Mutating an antibody Fv against a YafO family toxin

The target was a type II toxin-antitoxin system YafO family toxin from Providencia: MPIVTITPRYKDNGVYRKYAAKLSAALNGSSLSGYVGKFADFRNSAIARQSFIEKVHIKTPNEKPWDGETRQAVRVSDNFLVFCKHCMYANIQSLIIKRY

The starting Fv, with residues marked HC (heavy chain) or LC (light chain) and numbered sequentially along each: VH: QVQLVQSGAEVKKPGASVKVSCKASGYTFTDDILHWVRQAPGQGLEWMGETTLVVGETTYNEKFKGKATMTRDTSTSTAYMELSSLRSEDTAVYYCTIDEGFDAALAYWGQGTLVTVSS VL: DIVMTQTPLSLSVTPGQPASISCRSSQSLLADFGNNLLEWYLQKPGQSPKLLIYKASNRFSGVPDRFSGSGSGTDFTLKISRVEAEDVGVYYCFQNLLDPFTFGQGTKLEIK

Predicted starting complex, target first:
Amino acid sequence: MPIVTITPRYKDNGVYRKYAAKLSAALNGSSLSGYVGKFADFRNSAIARQSFIEKVHIKTPNEKPWDGETRQAVRVSDNFLVFCKHCMYANIQSLIIKRY
Amino acid sequence: QVQLVQSGAEVKKPGASVKVSCKASGYTFTDDILHWVRQAPGQGLEWMGETTLVVGETTYNEKFKGKATMTRDTSTSTAYMELSSLRSEDTAVYYCTIDEGFDAALAYWGQGTLVTVSS
Amino acid sequence: DIVMTQTPLSLSVTPGQPASISCRSSQSLLADFGNNLLEWYLQKPGQSPKLLIYKASNRFSGVPDRFSGSGSGTDFTLKISRVEAEDVGVYYCFQNLLDPFTFGQGTKLEIK
């Protein structure tokens, strides 16, 4: 199971830490937060695939979380947590937020 | 509903160690974050660090690195903070508190544990 | 570190009158999703702190509507429209945007 880390730019950011805890629980199979959805890749970017860049659909704090009955595979959104999955690490790189 | 129950008050001599416990009842450890906060007598609140409850990863306020060690036991739903090399300025009430979701940061608080360090 | 500065540090209010507490942060508390990560806590005498307001303006469950929070960026205000005897205690603002997470110095509210 990958160890979740955060890129130095955001390592002290409280929001990123909350998402890191949620991503870690999802990746190690411990629990699935209502703020974490479907895992996806950047299918339109060969550079992202070669760099092991992935994303996961998320709910923002302004949104109602997915209820526990909603299967992860159908949890889609316009907001993402972007991470690099390399060896035994999942390194959170950024958020992609449609509205600020 | 959710209760955080902390271990009882401690009186210690300088140089000793103390381990404070924080047991959650009515609550199953999830992807939430447990924080430790201290309050010296007559003083304000100070954030010490946090532990992810399911994963057990800890981040310390730099001020308390080397002083505090934060752990948890998921099987007993209990978090721990150990303070080493105690000095008189470590006299304080120590709170555990849980950050649940994104809507409320520190929604659930323990009752506090007074640690007194005196010669 | 983000320094949180509260004013006033002490406040004495006649029951039924309004109260206002200011909190200023040394850096913007505006997060990526457009929320200000600023919270208000009340610590009544002899008790643990209790959450009042989160994300600058949202009342926590069970908090009376006489409490309101406002502000953005670096300037935030907690208002009590009509102070009651049970509102006595120390009020803290808190930022959870950047580690180390930090509290203001506290504002002690007393009844005249």

Structures were computed rather than measured, as was every verdict on whether a mutation strengthened, weakened or maintained binding.

Step 1 made HC Thr59→Tyr in CDR-H2, where the threonine lay against target Arg17. This was predicted to improve binding, and the mutant became the parent. The tyrosine still met Arg17, probably giving its long side chain a broader surface to rest on.

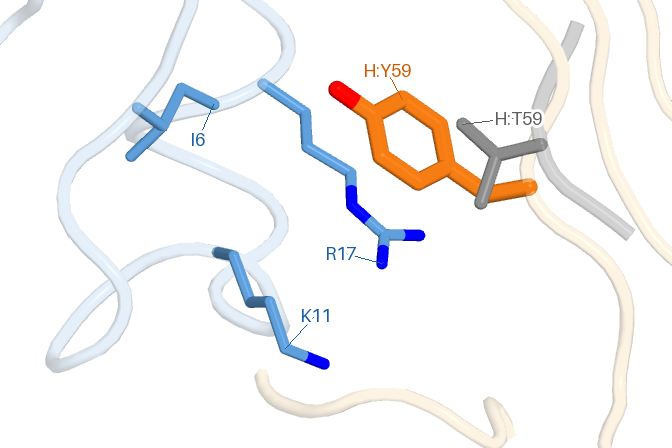
HC Thr59→Tyr beside target Ile6, Lys11 and Arg17, with the old side chain gray, the new one orange and target residues blue. The close-ups each come from a single predicted structure, whose polar contacts are dashed; the discussion ignores those that don't recur across predictions.

Step 2 was LC Asp99→Asn in CDR-L3. The aspartate formed a salt bridge with target Arg17 and a backbone hydrogen bond with target Asp12, despite their like charges. The mutation was predicted to be damaging and was dropped. Asparagine kept the backbone bond but lost the salt bridge, suggesting that attraction to Arg17 outweighed repulsion from Asp12.

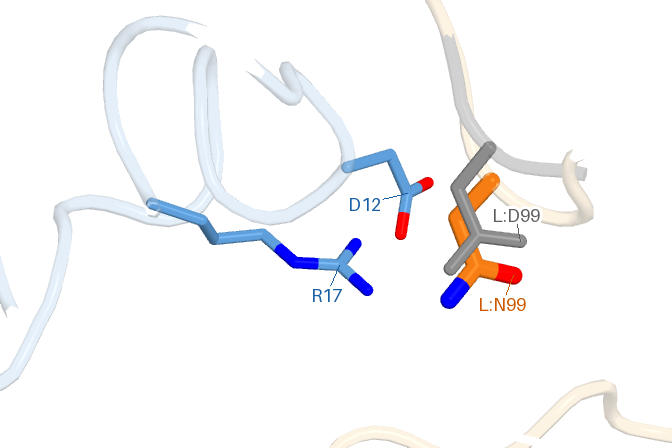
LC Asp99→Asn with target Asp12 and Arg17.

Step 3 combined HC Asp31→Ser + HC Tyr59→Ile + LC Asn35→Gly. The CDR-H1 aspartate paired with target Lys22, the tyrosine covered target Arg17, and the CDR-L1 asparagine hydrogen-bonded to target Asn62. The set was predicted to impair binding severely and was discarded. Isoleucine still reached Arg17, but the salt bridge and hydrogen bond disappeared. Several losses may have added up.

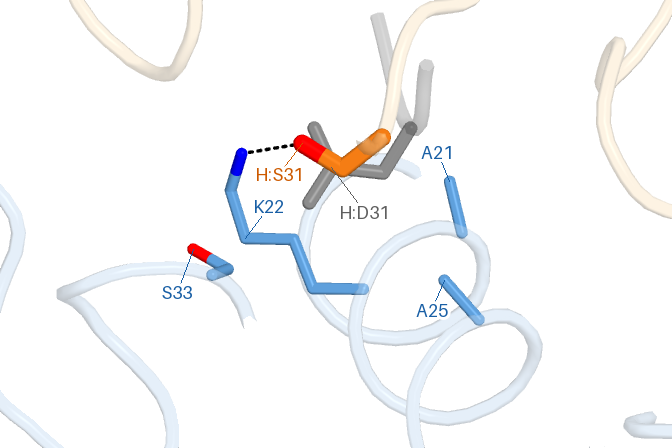
HC Asp31→Ser near target Ala21, Lys22 and Ser33.

In step 4, LC Asn96→Arg + LC Leu98→Val altered CDR-L3, where the asparagine grazed target Gly14 and Lys18 and the leucine leaned on target Asp12. Predicted to be damaging, the pair was not kept. Arginine put a positive charge near Lys18 and valine largely withdrew from Asp12; either could have hurt.

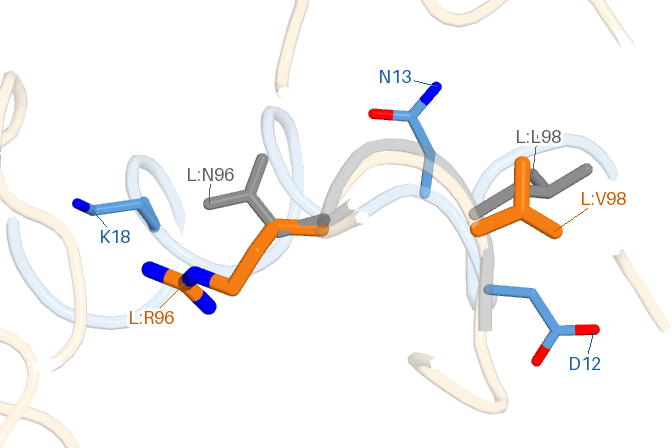
LC Asn96→Arg + LC Leu98→Val with target Asp12, Asn13 and Lys18.

Step 5 tried HC Ile33→Glu + HC Gly101→Ala + LC Phe101→Trp. The isoleucine and the glycine backbone both engaged target Lys18, while the phenylalanine rested on target Gly14. These mutations were predicted to impair binding, so the parent stood. Tryptophan extended to target Arg17, but both HC positions loosened their hold on Lys18. Replacing a hydrophobic contact with a poorly paired charge was one possible cost.

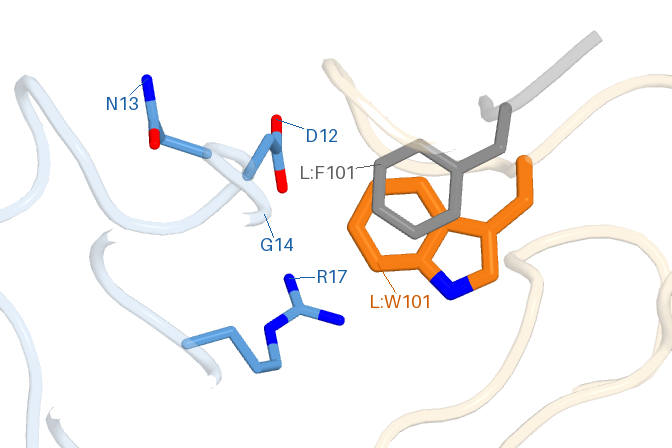
LC Phe101→Trp near target Gly14 and Arg17.

Step 6 introduced HC Phe102→Ser + LC Phe101→Thr. The first ring, in CDR-H3, sat among target Lys18, Tyr19, Lys22, Tyr35 and Pro61; the second, in CDR-L3, covered target Gly14. The pair was predicted to be highly damaging and was rejected. No reliable model of the complex emerged, plausibly because two small polar residues left too little hydrophobic surface.

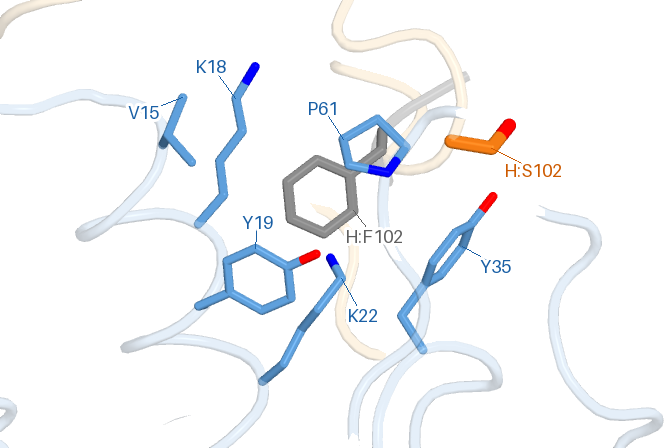
HC Phe102→Ser with target Lys18, Tyr19, Lys22, Tyr35 and Pro61.

Step 7 replaced only the ring in that CDR-H3 pocket, with HC Phe102→Val. The mutation was predicted to be tolerated, leaving the parent in place. Valine lost target Lys18 but retained target Tyr19, Lys22, Tyr35 and Pro61, and HC Asp32 gained a salt bridge to Lys22. Hydrophobic character apparently mattered more here than an aromatic ring.

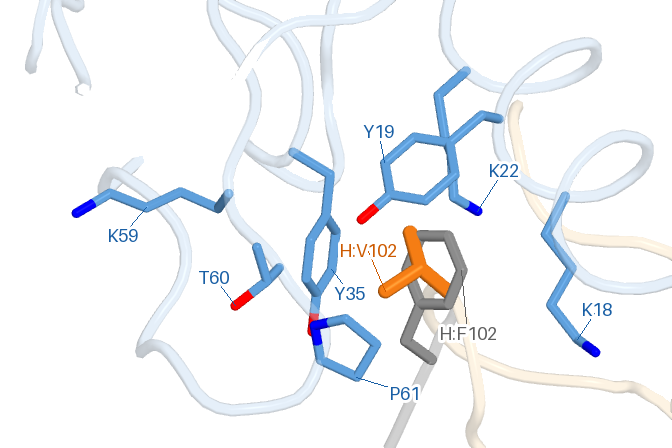
HC Phe102→Val among target Tyr19, Lys22, Tyr35 and Pro61.

Step 8 paired HC Tyr59→His + HC Asp103→Glu. The tyrosine lay on target Arg17, and the CDR-H3 aspartate hydrogen-bonded to target Tyr35. Predicted binding hardly moved, and neither was adopted. Both replacements preserved those contacts, so another flat ring and another acid seemed adequate substitutes.

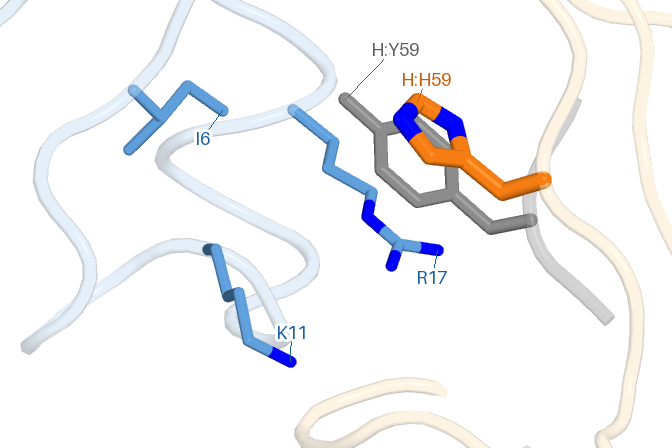
HC Tyr59→His beside target Ile6, Lys11 and Arg17.

Step 9 made HC Val54→Leu + HC Phe102→Tyr. The CDR-H2 valine skimmed target Asn28 and Ser30, and the phenylalanine occupied the pocket by target Tyr19. Together they were predicted to impair binding and were set aside. Leucine reached target Ala25 and Ser30, while tyrosine hydrogen-bonded to the backbone of target Val15 and lost target Lys22. Burying a hydroxyl may have been costly, though the leucine could also have been responsible.

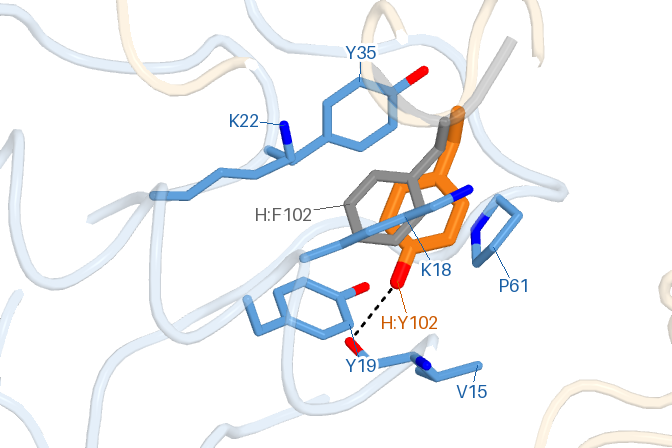
HC Phe102→Tyr among target Val15, Tyr19, Lys22 and Tyr35.

Step 10, HC Val54→Asp + HC Tyr59→Thr, changed the same loosely engaged valine and the ring on target Arg17. The combination was predicted to be damaging and went no further. Aspartate gained hydrogen bonds to target Ser30 and Ser31, and threonine still touched Arg17. Undoing step 1 was the likeliest cost.

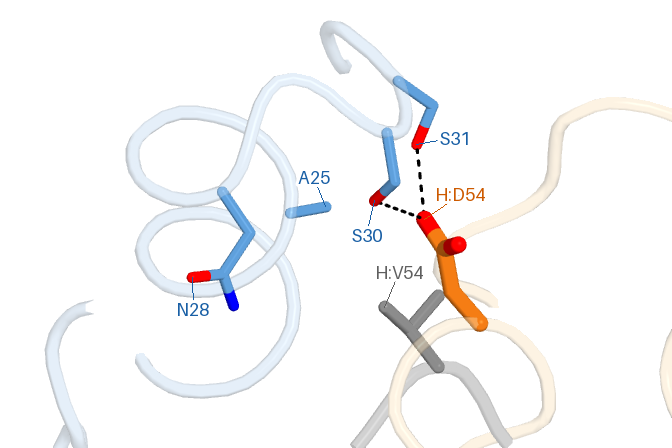
HC Val54→Asp near target Asn28, Ser30 and Ser31.

Step 11 tested HC Asp103→Glu alone, at the hydrogen bond to target Tyr35. It was predicted to be tolerated but was not retained. This time glutamate made no lasting target contact, which suggested that the bond was dispensable.

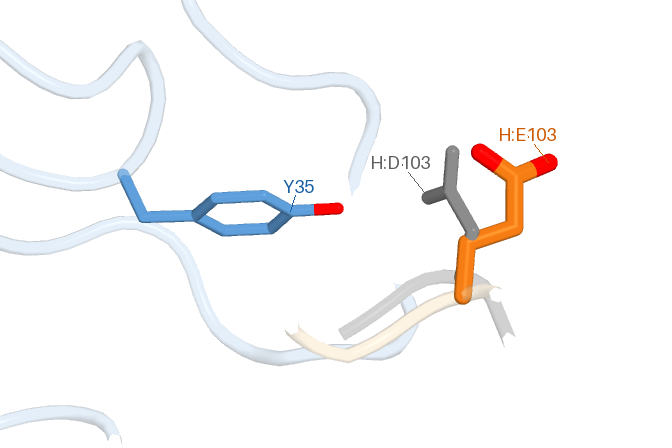
HC Asp103→Glu with target Tyr35.

Step 12 brought LC Phe33→Pro + LC Leu37→Met + LC Asp99→Arg. In CDR-L1, the phenylalanine touched target Val15, Thr60 and Pro61 and bonded through its backbone to target Asn62, while the leucine brushed Val15. The aspartate paired with target Arg17. The trio was predicted to impair binding greatly and was abandoned. The complex could not be modelled with confidence, but losing the ring and facing Arg17 with a positive charge were both plausible causes.

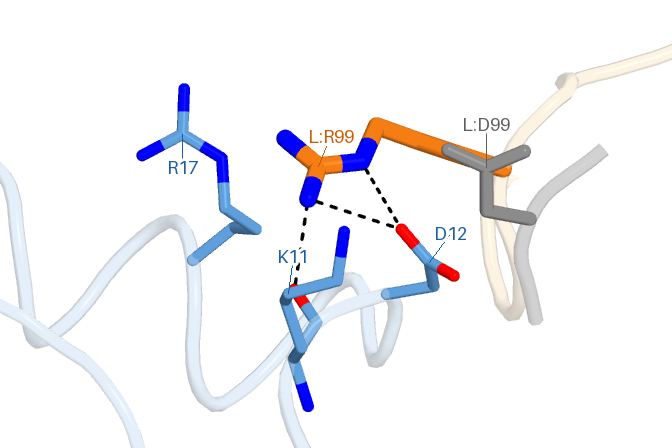
LC Asp99→Arg with target Lys11, Asp12 and Arg17.

Step 13 was HC Gly101→Arg + LC Lys55→Arg. The glycine backbone hydrogen-bonded to target Lys18, and the CDR-L2 lysine to the backbone of target Pro61. The effect was predicted to be neutral, so the parent stayed. Both bonds vanished, although LC Arg55 still lay against Pro61; neither bond appeared essential.

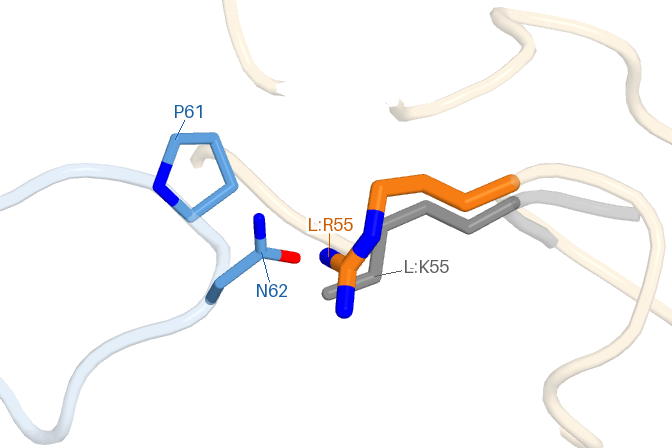
LC Lys55→Arg beside target Pro61 and Asn62.

In step 14, HC Ala104→Tyr + LC Leu37→Arg + LC Asn96→Gln replaced residues in only glancing contact with target Gly14, Val15 or Lys18. The set was predicted to be tolerated and was not carried forward. Tyrosine found no stable partner and glutamine stayed marginal. Arginine met Val15 but approached the like charge of Lys18, so gains and penalties may have cancelled.

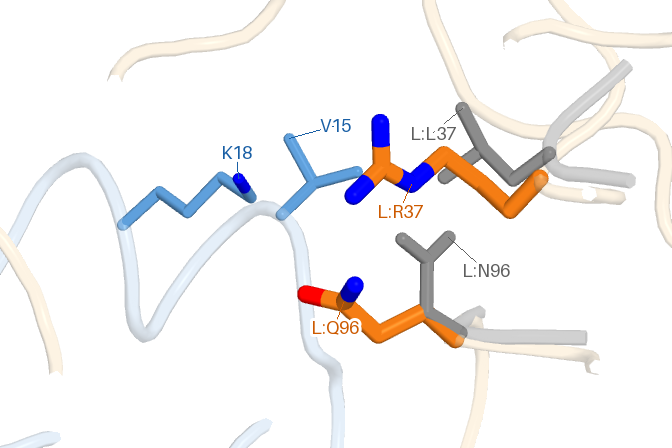
LC Leu37→Arg + LC Asn96→Gln with target Val15 and Lys18.

Step 15 made LC Leu97→Gly in CDR-L3, at a backbone-to-backbone hydrogen bond with target Gly14. Binding was predicted to stay much the same, and the parent was kept. The bond survived, as suited an interaction needing no side chain.

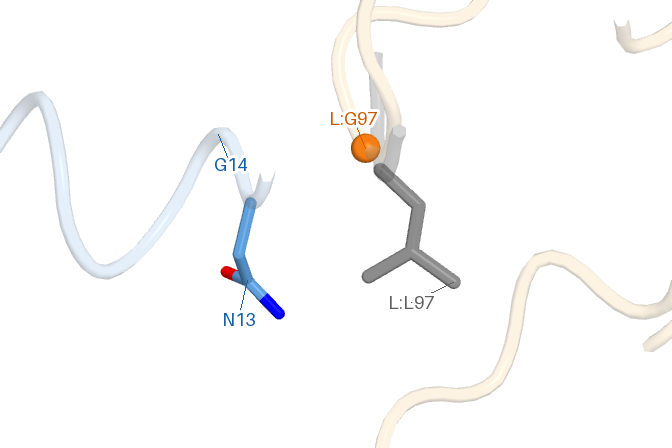
LC Leu97→Gly beside target Asn13 and Gly14.

Step 16 tried HC Asp31→Gln, where the aspartate touched target Ala21 and formed a salt bridge with target Lys22. This was predicted to be tolerated, without displacing the parent. Glutamine gave up the bridge and settled against target Ser33, so losing that bridge alone probably did not explain step 3.

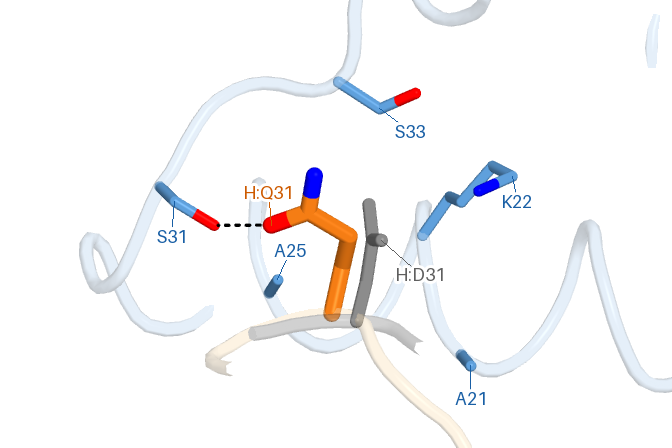
HC Asp31→Gln near target Ala21, Lys22 and Ser33.

Step 17 introduced LC Ala31→Asp + LC Leu37→Glu in CDR-L1. The alanine had no consistent target contact, and the leucine only brushed target Val15. The pair was predicted to be advantageous and entered the parent. Aspartate now lay against Val15, while glutamate remained peripheral. The acids may have complemented the positive charge around target Lys18, but no new salt bridge appeared and neither mutation was tested alone.

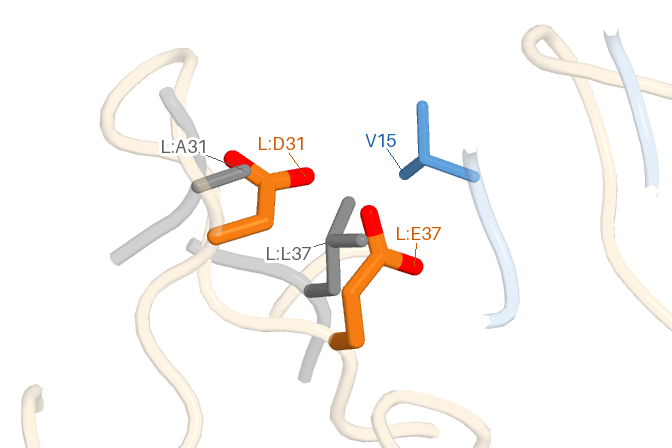
LC Ala31→Asp + LC Leu37→Glu with target Val15.

Step 18 combined HC Thr52→Trp + HC Thr58→Pro + HC Leu106→Ala. Only HC Thr52, in CDR-H2, had a steady contact, with target Ala21. The set was predicted to improve binding and was kept. Tryptophan spread across target Ala20, Ala21 and Ser24, and the HC Val55 backbone gained a hydrogen bond to Ser24, while target Lys18 lost its bonds to HC Asp99 and HC Gly101. A broad ring plausibly suited these small helical residues, although the other mutations might have helped by reshaping CDR-H2 and CDR-H3.

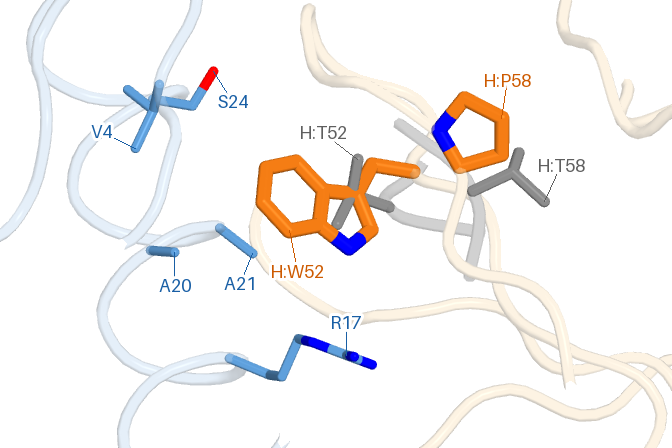
HC Thr52→Trp + HC Thr58→Pro with target Arg17, Ala20, Ala21 and Ser24.

The best design carried the mutations of steps 1, 17 and 18, had a confidently modelled interface, and was predicted to bind far better than the start: VH: QVQLVQSGAEVKKPGASVKVSCKASGYTFTDDILHWVRQAPGQGLEWMGETWLVVGEPYYNEKFKGKATMTRDTSTSTAYMELSSLRSEDTAVYYCTIDEGFDAAAAYWGQGTLVTVSS VL: DIVMTQTPLSLSVTPGQPASISCRSSQSLLDDFGNNELEWYLQKPGQSPKLLIYKASNRFSGVPDRFSGSGSGTDFTLKISRVEAEDVGVYYCFQNLLDPFTFGQGTKLEIK

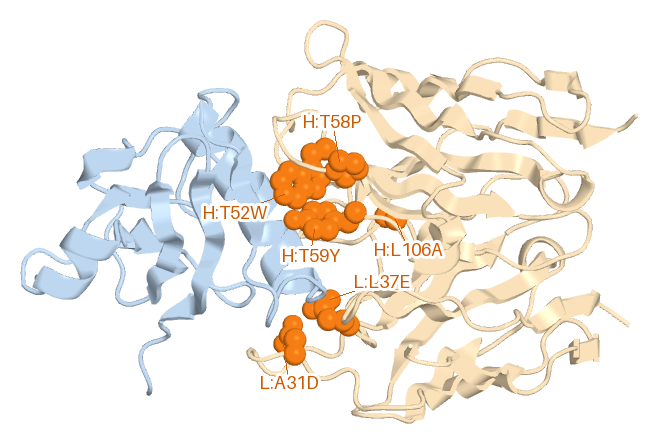
The final complex, with the target pale blue, the binder pale orange and side chains that differ from the start as orange spheres.

Overall, the predictions favored broad side chains along the target helix from Gly14 to Ala25: a flat ring at HC 59 against Arg17, a hydrophobic phenylalanine or valine at HC 102 beside Tyr19, and, as part of a group of mutations, tryptophan at HC 52 over Ala21. They also favored an acid at LC 99 facing target Arg17 and, jointly, acids at LC 31 and LC 37. The best model retained the salt bridge from HC Glu50 to target Arg17, the rings of LC Phe33 and LC Phe101, and the hydrogen bond from LC Asn35 to target Asn62, although none was tested in isolation.

HC 31, HC 103 and LC 97 each accepted a substitution with little predicted effect. The predictions argued against neutralizing LC Asp99 and, less certainly because the mutations came in groups, against arginine at LC 96 or LC 99 and against trading the hydrophobic contacts at HC 33, HC 102 and LC 101 for polar side chains.